# Mutating a minibinder against integration host factor subunit alpha

The target is integration host factor subunit alpha.

Target sequence: MAGTGKTVTRVDLCEAVYQKVGLSRTESSAFVELVLKEITDCLERGETVKLSSFGSFMVRKKGQRIGRNPKTGTEVPISPRRVMVFKPSAILKQRINGQQANGKMNGESAPSEFSAETE

Starting binder sequence: DESLVQEAQRDATAELREAERLLAEATGLSRRERRYAERVVRILRRVLRRLKAAAEREGPGTNDPDLVITFLLVRAGAVLLQPRIRRIEREAAQ

Folding the sequences together gives this model.
């Protein structure tokens, strides 16, 4: 995998659409904005965005918690908030790591071929 | 062996079809809600058609990441439209 540490931006998405789809730059930007806005609207409603074989975007509520002042040890409340969490699918994790899904074990590693292990 | 582009294309195509089906079967959408959903479908369909043509030009074994990400964007739009329609239909039935 190339581009370790590279941040893909909204402009990069728009450029990809422009180059590959052949829409104008304005149309390309509008398309990307549409998709991102739909994701945002869904998450603002507290709903999950699930793209099978890719991953899920979820909203989790972090309740009020107790933190500690590291200097004094004094406990202080941490305000509630919502955070967005992305949970990749197992297939995506395998692609990122370069691993093959293999219910096995092959001859070098698979009498009965399949174990209780995932992947 | 299916390439990443072929997989992305298949997935985007399937999700857009499902969104189109839900929209065609929906009866509880207001005029404004229907116009919005129809506009989204038109955009996604146009983008998908152009992407398919681009993938054909590059050949069946291409794994061009720009094609993959753009098919993913179409798929995301189609997937997100579906629960929007289902929620409206569910609320209209209550």
């Amino acid at each position: 995998m190339a581009g370790t540490g590279k941040t893909v931006t909204r402009v990069d998405l728009c450029e990809a659409v422009y180059q590959k789809v052949g829409l104008s730059r304005t149309e390309s930007s509008a398309f990307v904005e549409l998709v991102l806005k739909e994701i945002t609207d869904c998450l603002e409603r507290g709903e999950t965005v699930k793209l099978s074989s890719f991953g899920s975007f979820m909203v989790r509520k972090k309740g009020q918690r107790i933190g500690r002042n590291p200097k004094t040890g004094t406990e202080v409340p941490i305000s509630p908030r919502r955070v967005m969490v992305f949970k990749p699918s197992a297939i995506l994790k395998q692609r990122i790591n370069g691993q093959q899904a293999n219910g096995k074990m092959n001859g070098e590693s698979a009498p009965s071929e399949f174990s209780a292990e995932t992947e | 062996d299916e390439s990443l582009v072929q997989e992305a294309q298949r997935d985007a195509t399937a999700e857009l079809r499902e969104a189109e089906r839900l929209l065609a079967e929906a009866t509880g959408l207001s005029r404004r809600e229907r116009r919005y959903a129809e506009r989204v479908v038109r955009i996604l369909r146009r983008v998908l058609r152009r992407l398919k043509a681009a993938a054909e030009r590059e050949g069946p074994g291409t794994n061009d990441p720009d094609l993959v990400i753009t098919f993913l964007l179409v798929r995301a739009g189609a997937v997100l439209l579906q629960p929007r329609i289902r929620r409206i239909e569910r609320e209209a039935a209550q």

Every structure and every effect of a mutation below is inferred from computational prediction, not measured.

## 1. L4Y

Binder L4, in helix 1, rests against target R95. Is L4Y deleterious to binding?

Prediction: No, it is neutral. Tyrosine meets the same arginine and finds no new partner, so the starting design remains the running best.

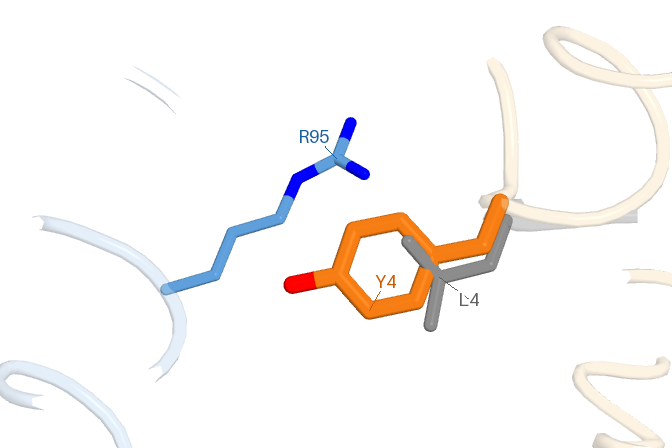
L4Y beside target R95, with the old side chain in gray, the new one in orange and target residues in blue. Here and below, any dashes link polar atoms that lie close in one sampled model; a bond that most other predictions lack is treated as absent in the text.

## 2. R50L

In helix 2, binder R50 touches target V21 and L23 and hydrogen-bonds to the G22 backbone. If the binder carried R50L, would binding get stronger?

Prediction: No, it would stay about the same. Leucine keeps both nonpolar contacts, which suggests the hydrogen bond is dispensable. The mutation is not kept.

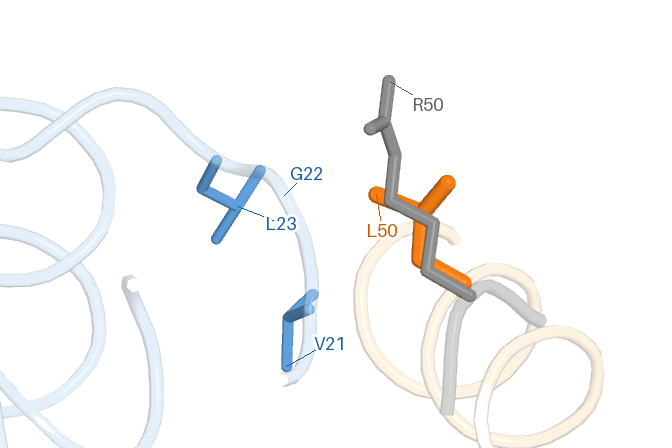
R50L with target V21, G22 and L23.

## 3. L4I

How would binding shift if binder L4, lying against target R95, became isoleucine?

Prediction: It would probably not shift. I4 only grazes R95, so that contact seems to contribute little. Leucine stays.

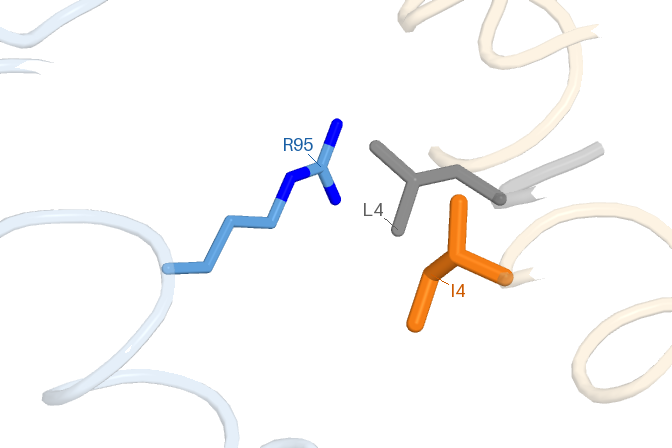
L4I next to target R95.

## 4. G77L

Binder G77, in helix 3, scarcely reaches target V35. Judge the G77L mutant: does binding drop?

Prediction: No, it climbs. L77 nestles against target L34, V35 and E38. Leucine probably fills space that glycine leaves empty, and it also favors a helix more. G77L joins the running best.

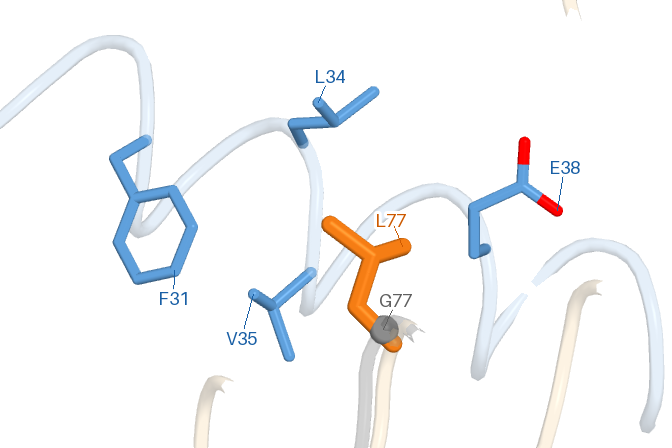
G77L among target F31, L34, V35 and E38.

## 5. R46Y/I69W

Binder R46, in helix 2, touches target L23 and forms a salt bridge with E27. Binder I69, in helix 3, brushes target M1 and L13. Is R46Y/I69W an upgrade over the running best?

Prediction: No, it is a downgrade, and is discarded. Y46 keeps both neighbors without the salt bridge, W69 reaches target F54, and helix 2 loses packing on target V21 and F31. Either the lost charge pair or the added bulk could be responsible.

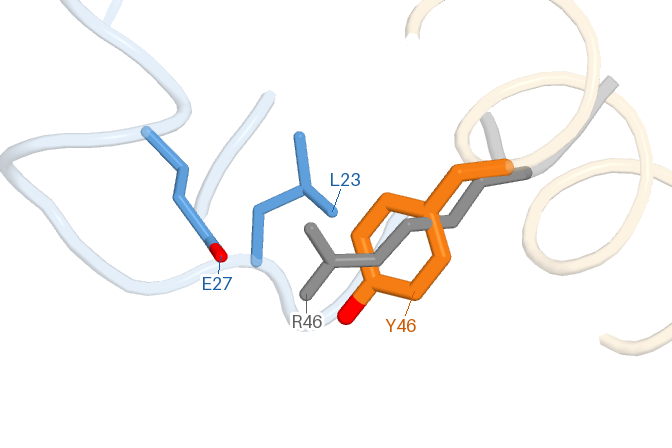
R46Y facing target L23 and E27.

## 6. L4I/L72I

Binder L4 contacts target R95, while binder L72, in helix 3, leans on target F54. Is L4I/L72I deleterious to binding?

Prediction: No, it is neutral. I4 touches target R95, I96 and Q99, and I72 still meets F54. Both swaps preserve size and nonpolar character, which may explain the tolerance. Neither is kept.

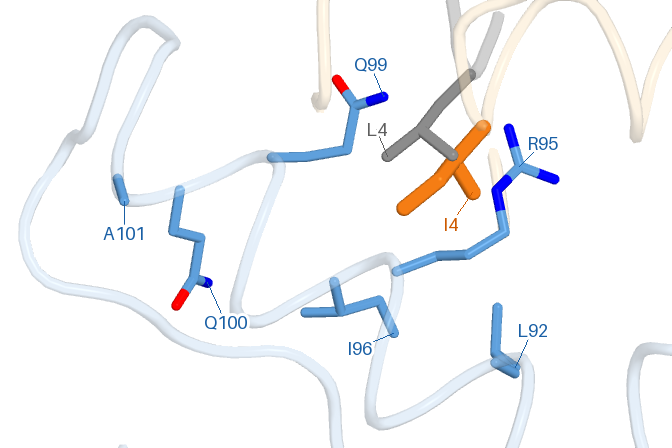
L4I near target L92, R95, I96 and Q99.

## 7. L51Y

Binder L51, in helix 2, sits against target K20 and V21. Would L51Y make binding stronger?

Prediction: No, it would weaken greatly. Y51 keeps those neighbors and hydrogen-bonds to the target backbone at A16 and V17, but binder V47, T70 and L73 each lose a contact. The larger ring may disrupt a snug nonpolar fit. Leucine stays.

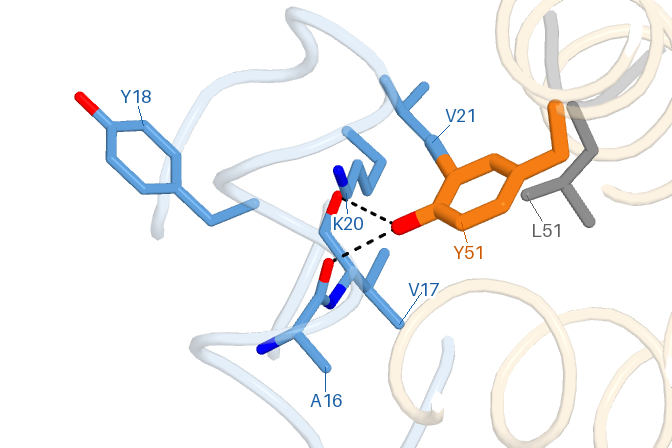
L51Y with target A16, V17, K20 and V21.

## 8. L4N

How would binding shift if binder L4, the neighbor of target R95, became a polar asparagine?

Prediction: It would probably stay put. N4 trades packing for a hydrogen bond to R95 and is not adopted. With aromatic, branched and polar replacements all tolerated, this position looks permissive.

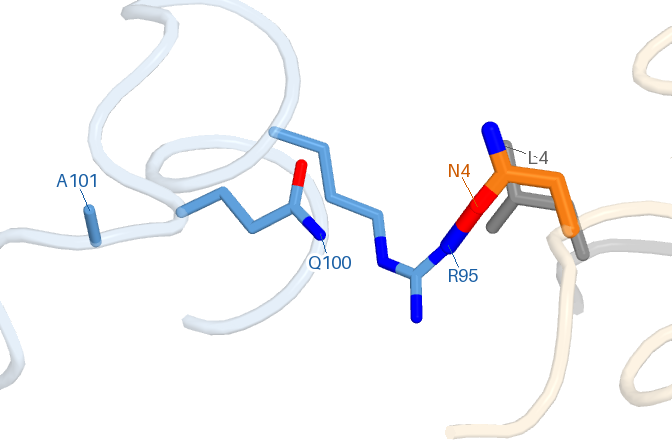
L4N near target R95, Q100 and A101.

## 9. D11Y/R75Y

Binder D11, in helix 1, has no consistent target partner. Binder R75, in helix 3, touches target L51 and S52 and hydrogen-bonds to the S52 backbone. Judge D11Y/R75Y: does binding drop?

Prediction: No, it climbs. Y11 lies along target S52, S53 and F54, hydrogen-bonding to S53. Y75 keeps the backbone bond and contacts target L51 and F54. Aromatic rings plausibly cover this patch better than charged side chains, though this mutant cannot divide the credit. Both mutations carry forward.

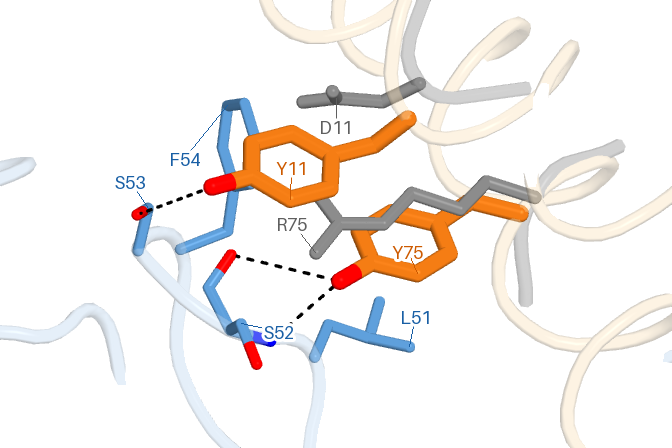
D11Y/R75Y around target L51, S52, S53 and F54.

## 10. Y75R/L80P

Binder Y75 engages target L51, S52 and F54. Further along helix 3, binder L80 contacts target E38, I39, C42 and V49. Is Y75R/L80P an upgrade?

Prediction: No, it is a severe downgrade, and is dropped. No reliable bound arrangement emerges, so there are no contacts to interpret. Proline lacks the backbone hydrogen that a helix relies on and may distort helix 3, but losing the tyrosine could also matter.

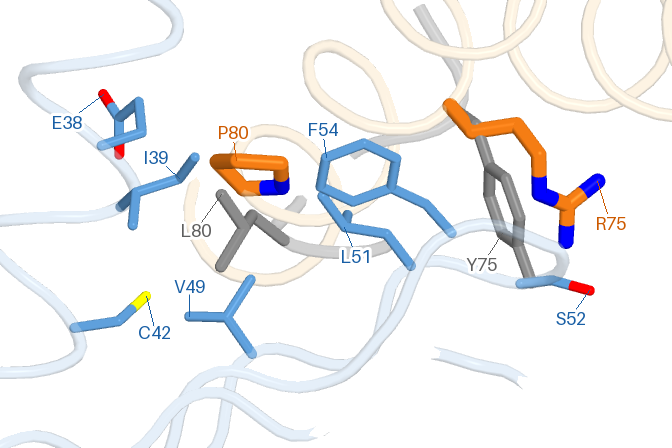
Y75R/L80P with target E38, I39, C42, V49, L51, S52 and F54.

## 11. Y75R

Binder Y75 covers target L51 and F54 and bonds to the S52 backbone. Is Y75R alone deleterious?

Prediction: Yes, strongly so. Arginine retains the backbone bond but not the packing, and helix 1 loses contacts with target F54, L92 and R95. With binder Y11 present, the ring at 75 appears important, perhaps also for seating helix 1. Y75 stays.

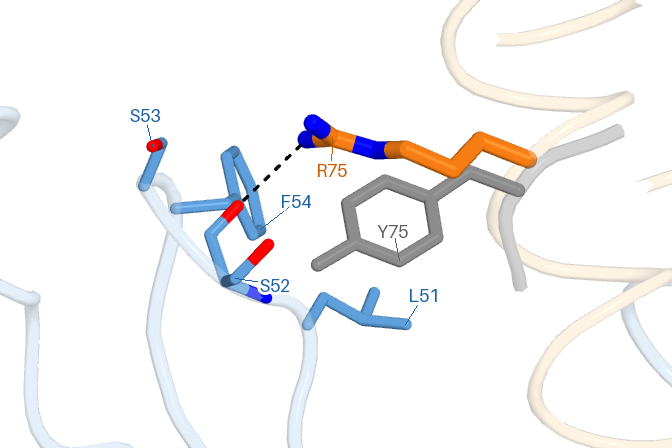
Y75R beside target L51, S52, S53 and F54.

## 12. L80A

Binder L80 reaches target E38, I39, C42 and V49. If the binder carried L80A, would binding get stronger?

Prediction: Yes, it would. A80 touches only E38 and I39, but binder A76 gains target I39 and F57, and binder V40 gains target L34. The smaller side chain may let helix 3 settle closer. L80A enters the running best.

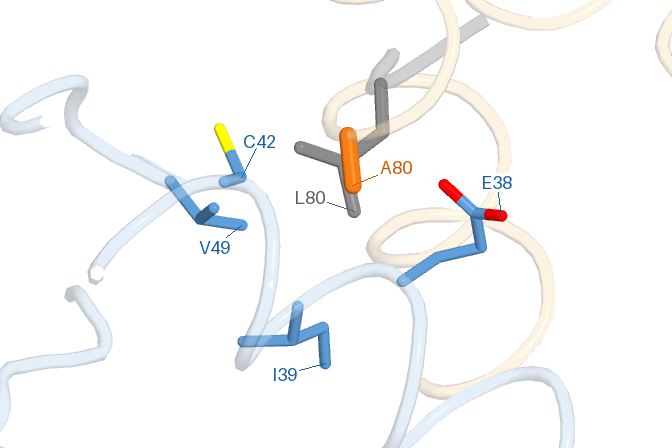
L80A among target E38, I39, C42 and V49.

## 13. E7M

Binder E7, in helix 1, hydrogen-bonds to target S53, touches F54 and forms a salt bridge with R95. How would binding shift with E7M?

Prediction: It would probably not shift. M7 rests on S53 and F54, and binder Y11 regains a hydrogen bond to S53, perhaps offsetting the lost polar contacts. The running best is unchanged.

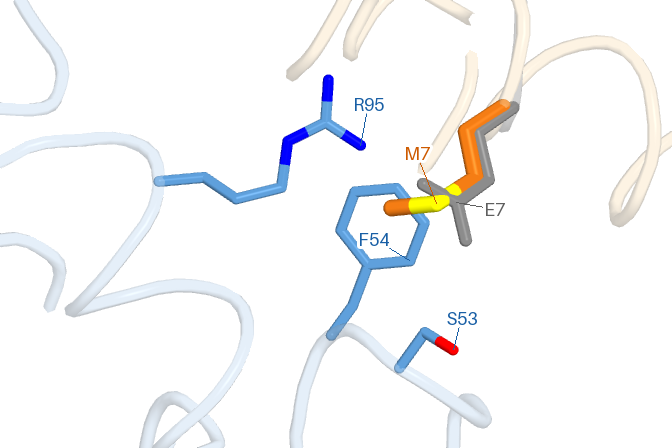
E7M with target S53, F54 and R95.

## 14. R87Y

Binder R87, in helix 3, lies against target R45, another positive charge. Judge the R87Y mutant: does binding drop?

Prediction: No, it holds steady. Tyrosine removes the like-charge pairing but makes no lasting target contact, so relief and loss may cancel. R87 stays.

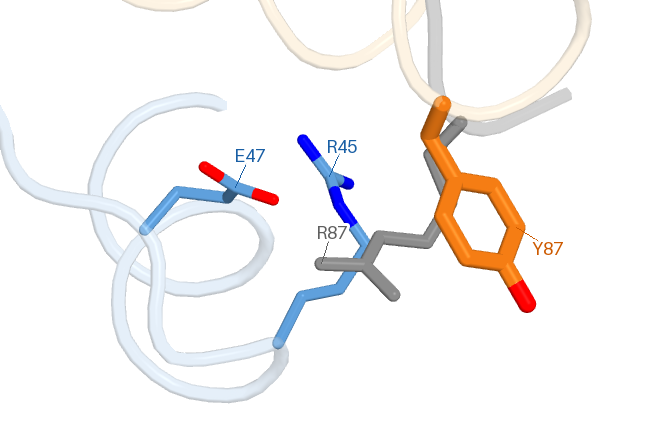
R87Y near target R45 and E47.

## 15. R84Y

Binder R84, in helix 3, forms salt bridges with target E38 and D41, close to the target's positive K37 and R45. Is R84Y an upgrade?

Prediction: No, it is a sideways move, and is not kept. Y84 merely skims R45. Attraction and repulsion vanish together, possibly leaving little net change.

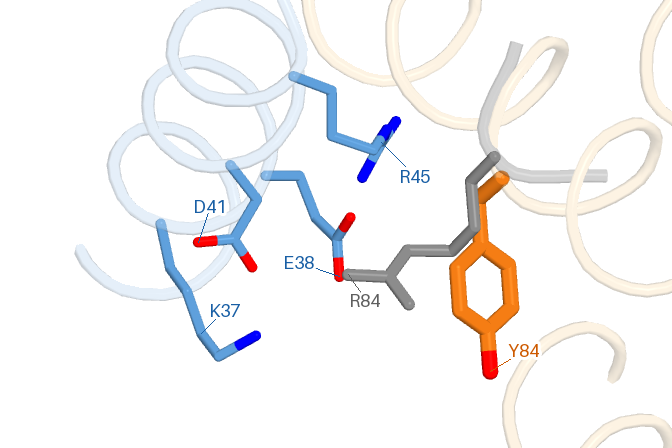
R84Y facing target K37, E38, D41 and R45.

## 16. A76W/A80F

In helix 3, binder A76 contacts target I39, L51 and F57, while binder A80 contacts target E38 and I39. Is A76W/A80F deleterious?

Prediction: Yes, highly deleterious. F80 adds target C42, V49 and F57, while W76 leaves I39 and F57 to lie on L51 and F54. Helix 1 contacts also rearrange. The rings may prop the binder out of position, though neither can be blamed alone. Both alanines remain.

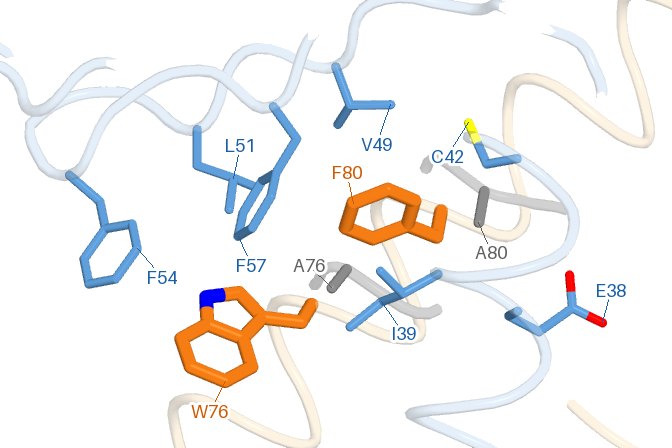
A76W/A80F among target E38, I39, C42, V49, L51, F54 and F57.

## 17. T70R/R87K

On helix 3, binder T70 touches target V17, and binder R87 touches target R45. Would T70R/R87K strengthen binding?

Prediction: No, it would weaken sharply, so neither is kept. R70 meets target V21 instead, K87 hardly reaches R45, and helix 2 loses contacts with target K20 and V21. Since position 87 tolerates tyrosine, a long charged side chain crowding position 70 is the likelier cause, though it is not tested alone.

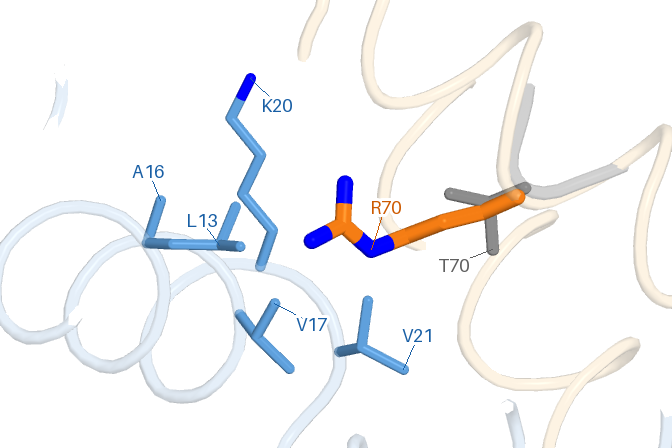
T70R with target L13, A16, V17, K20 and V21.

## 18. R50L/L67D

Binder R50 now touches target V21 and hydrogen-bonds to the V21 and G22 backbone. Binder L67, in helix 3, lies against target K20. How would binding shift with R50L/L67D?

Prediction: It would likely weaken a great deal, and the mutant is set aside. The binder cannot be placed with confidence, so contacts offer no explanation. R50L is neutral in the starting design, which casts suspicion on L67D. Aspartate might seem to suit a lysine, but it cannot replace leucine's nonpolar packing.

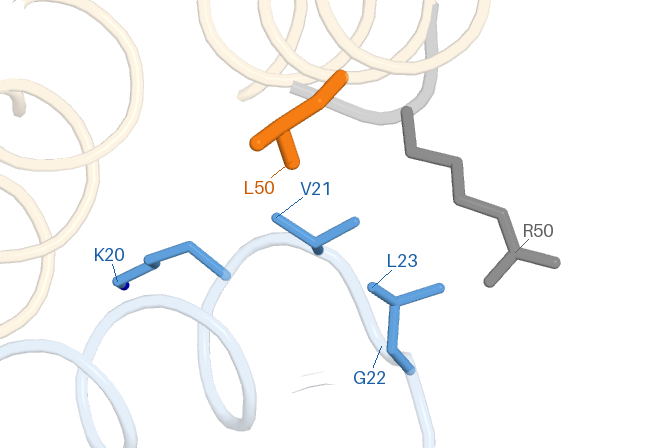
R50L, with the mutant overlaid on the earlier design's pose, beside target K20, V21, G22 and L23.

## What the target wants

The overall best is mutant 12, which carries D11Y/R75Y/G77L/L80A. It is predicted to bind far better than the start, with a confidently modelled interface.

Final binder sequence: DESLVQEAQRYATAELREAERLLAEATGLSRRERRYAERVVRILRRVLRRLKAAAEREGPGTNDPDLVITFLLVYALAVALQPRIRRIEREAAQ

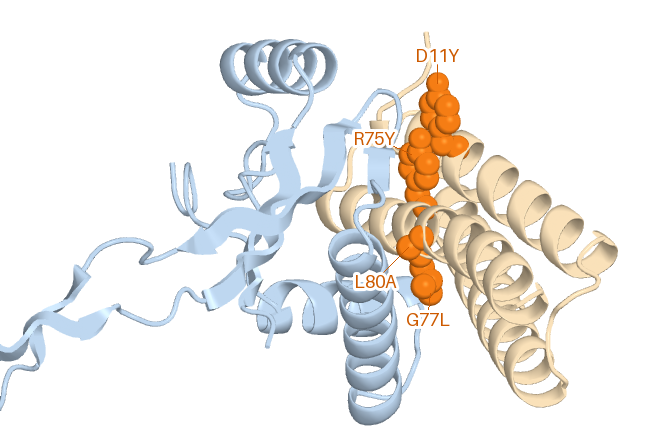
The whole final complex, with the target in pale blue, the binder in pale orange and side chains that differ from the start as orange spheres.

The predictions favor a largely nonpolar face on binder helix 3, with side chains sized to each site. That means leucine at 77 against target L34 and V35, tyrosine at 75 over target L51 and F54, and small alanines at 76 and 80 beside target I39. Binder Y11 accompanies Y75, but its own benefit is unproven. Around target V17, K20 and V21, they favor keeping the binder's uncharged L51, L67 and T70.

Binder positions 4, 7, 50, 84 and 87 each tolerate a substitution without predicted gain, even where a salt bridge or hydrogen bond is lost. The predictions disfavor tyrosine at 51 and a return to arginine at 75. On the less direct evidence of paired mutations, they also argue against proline at 80, large rings at 76 and 80 together, charges at 67 or 70, and R46Y/I69W. A side chain that gains contacts of its own can still cost more by displacing its neighbors.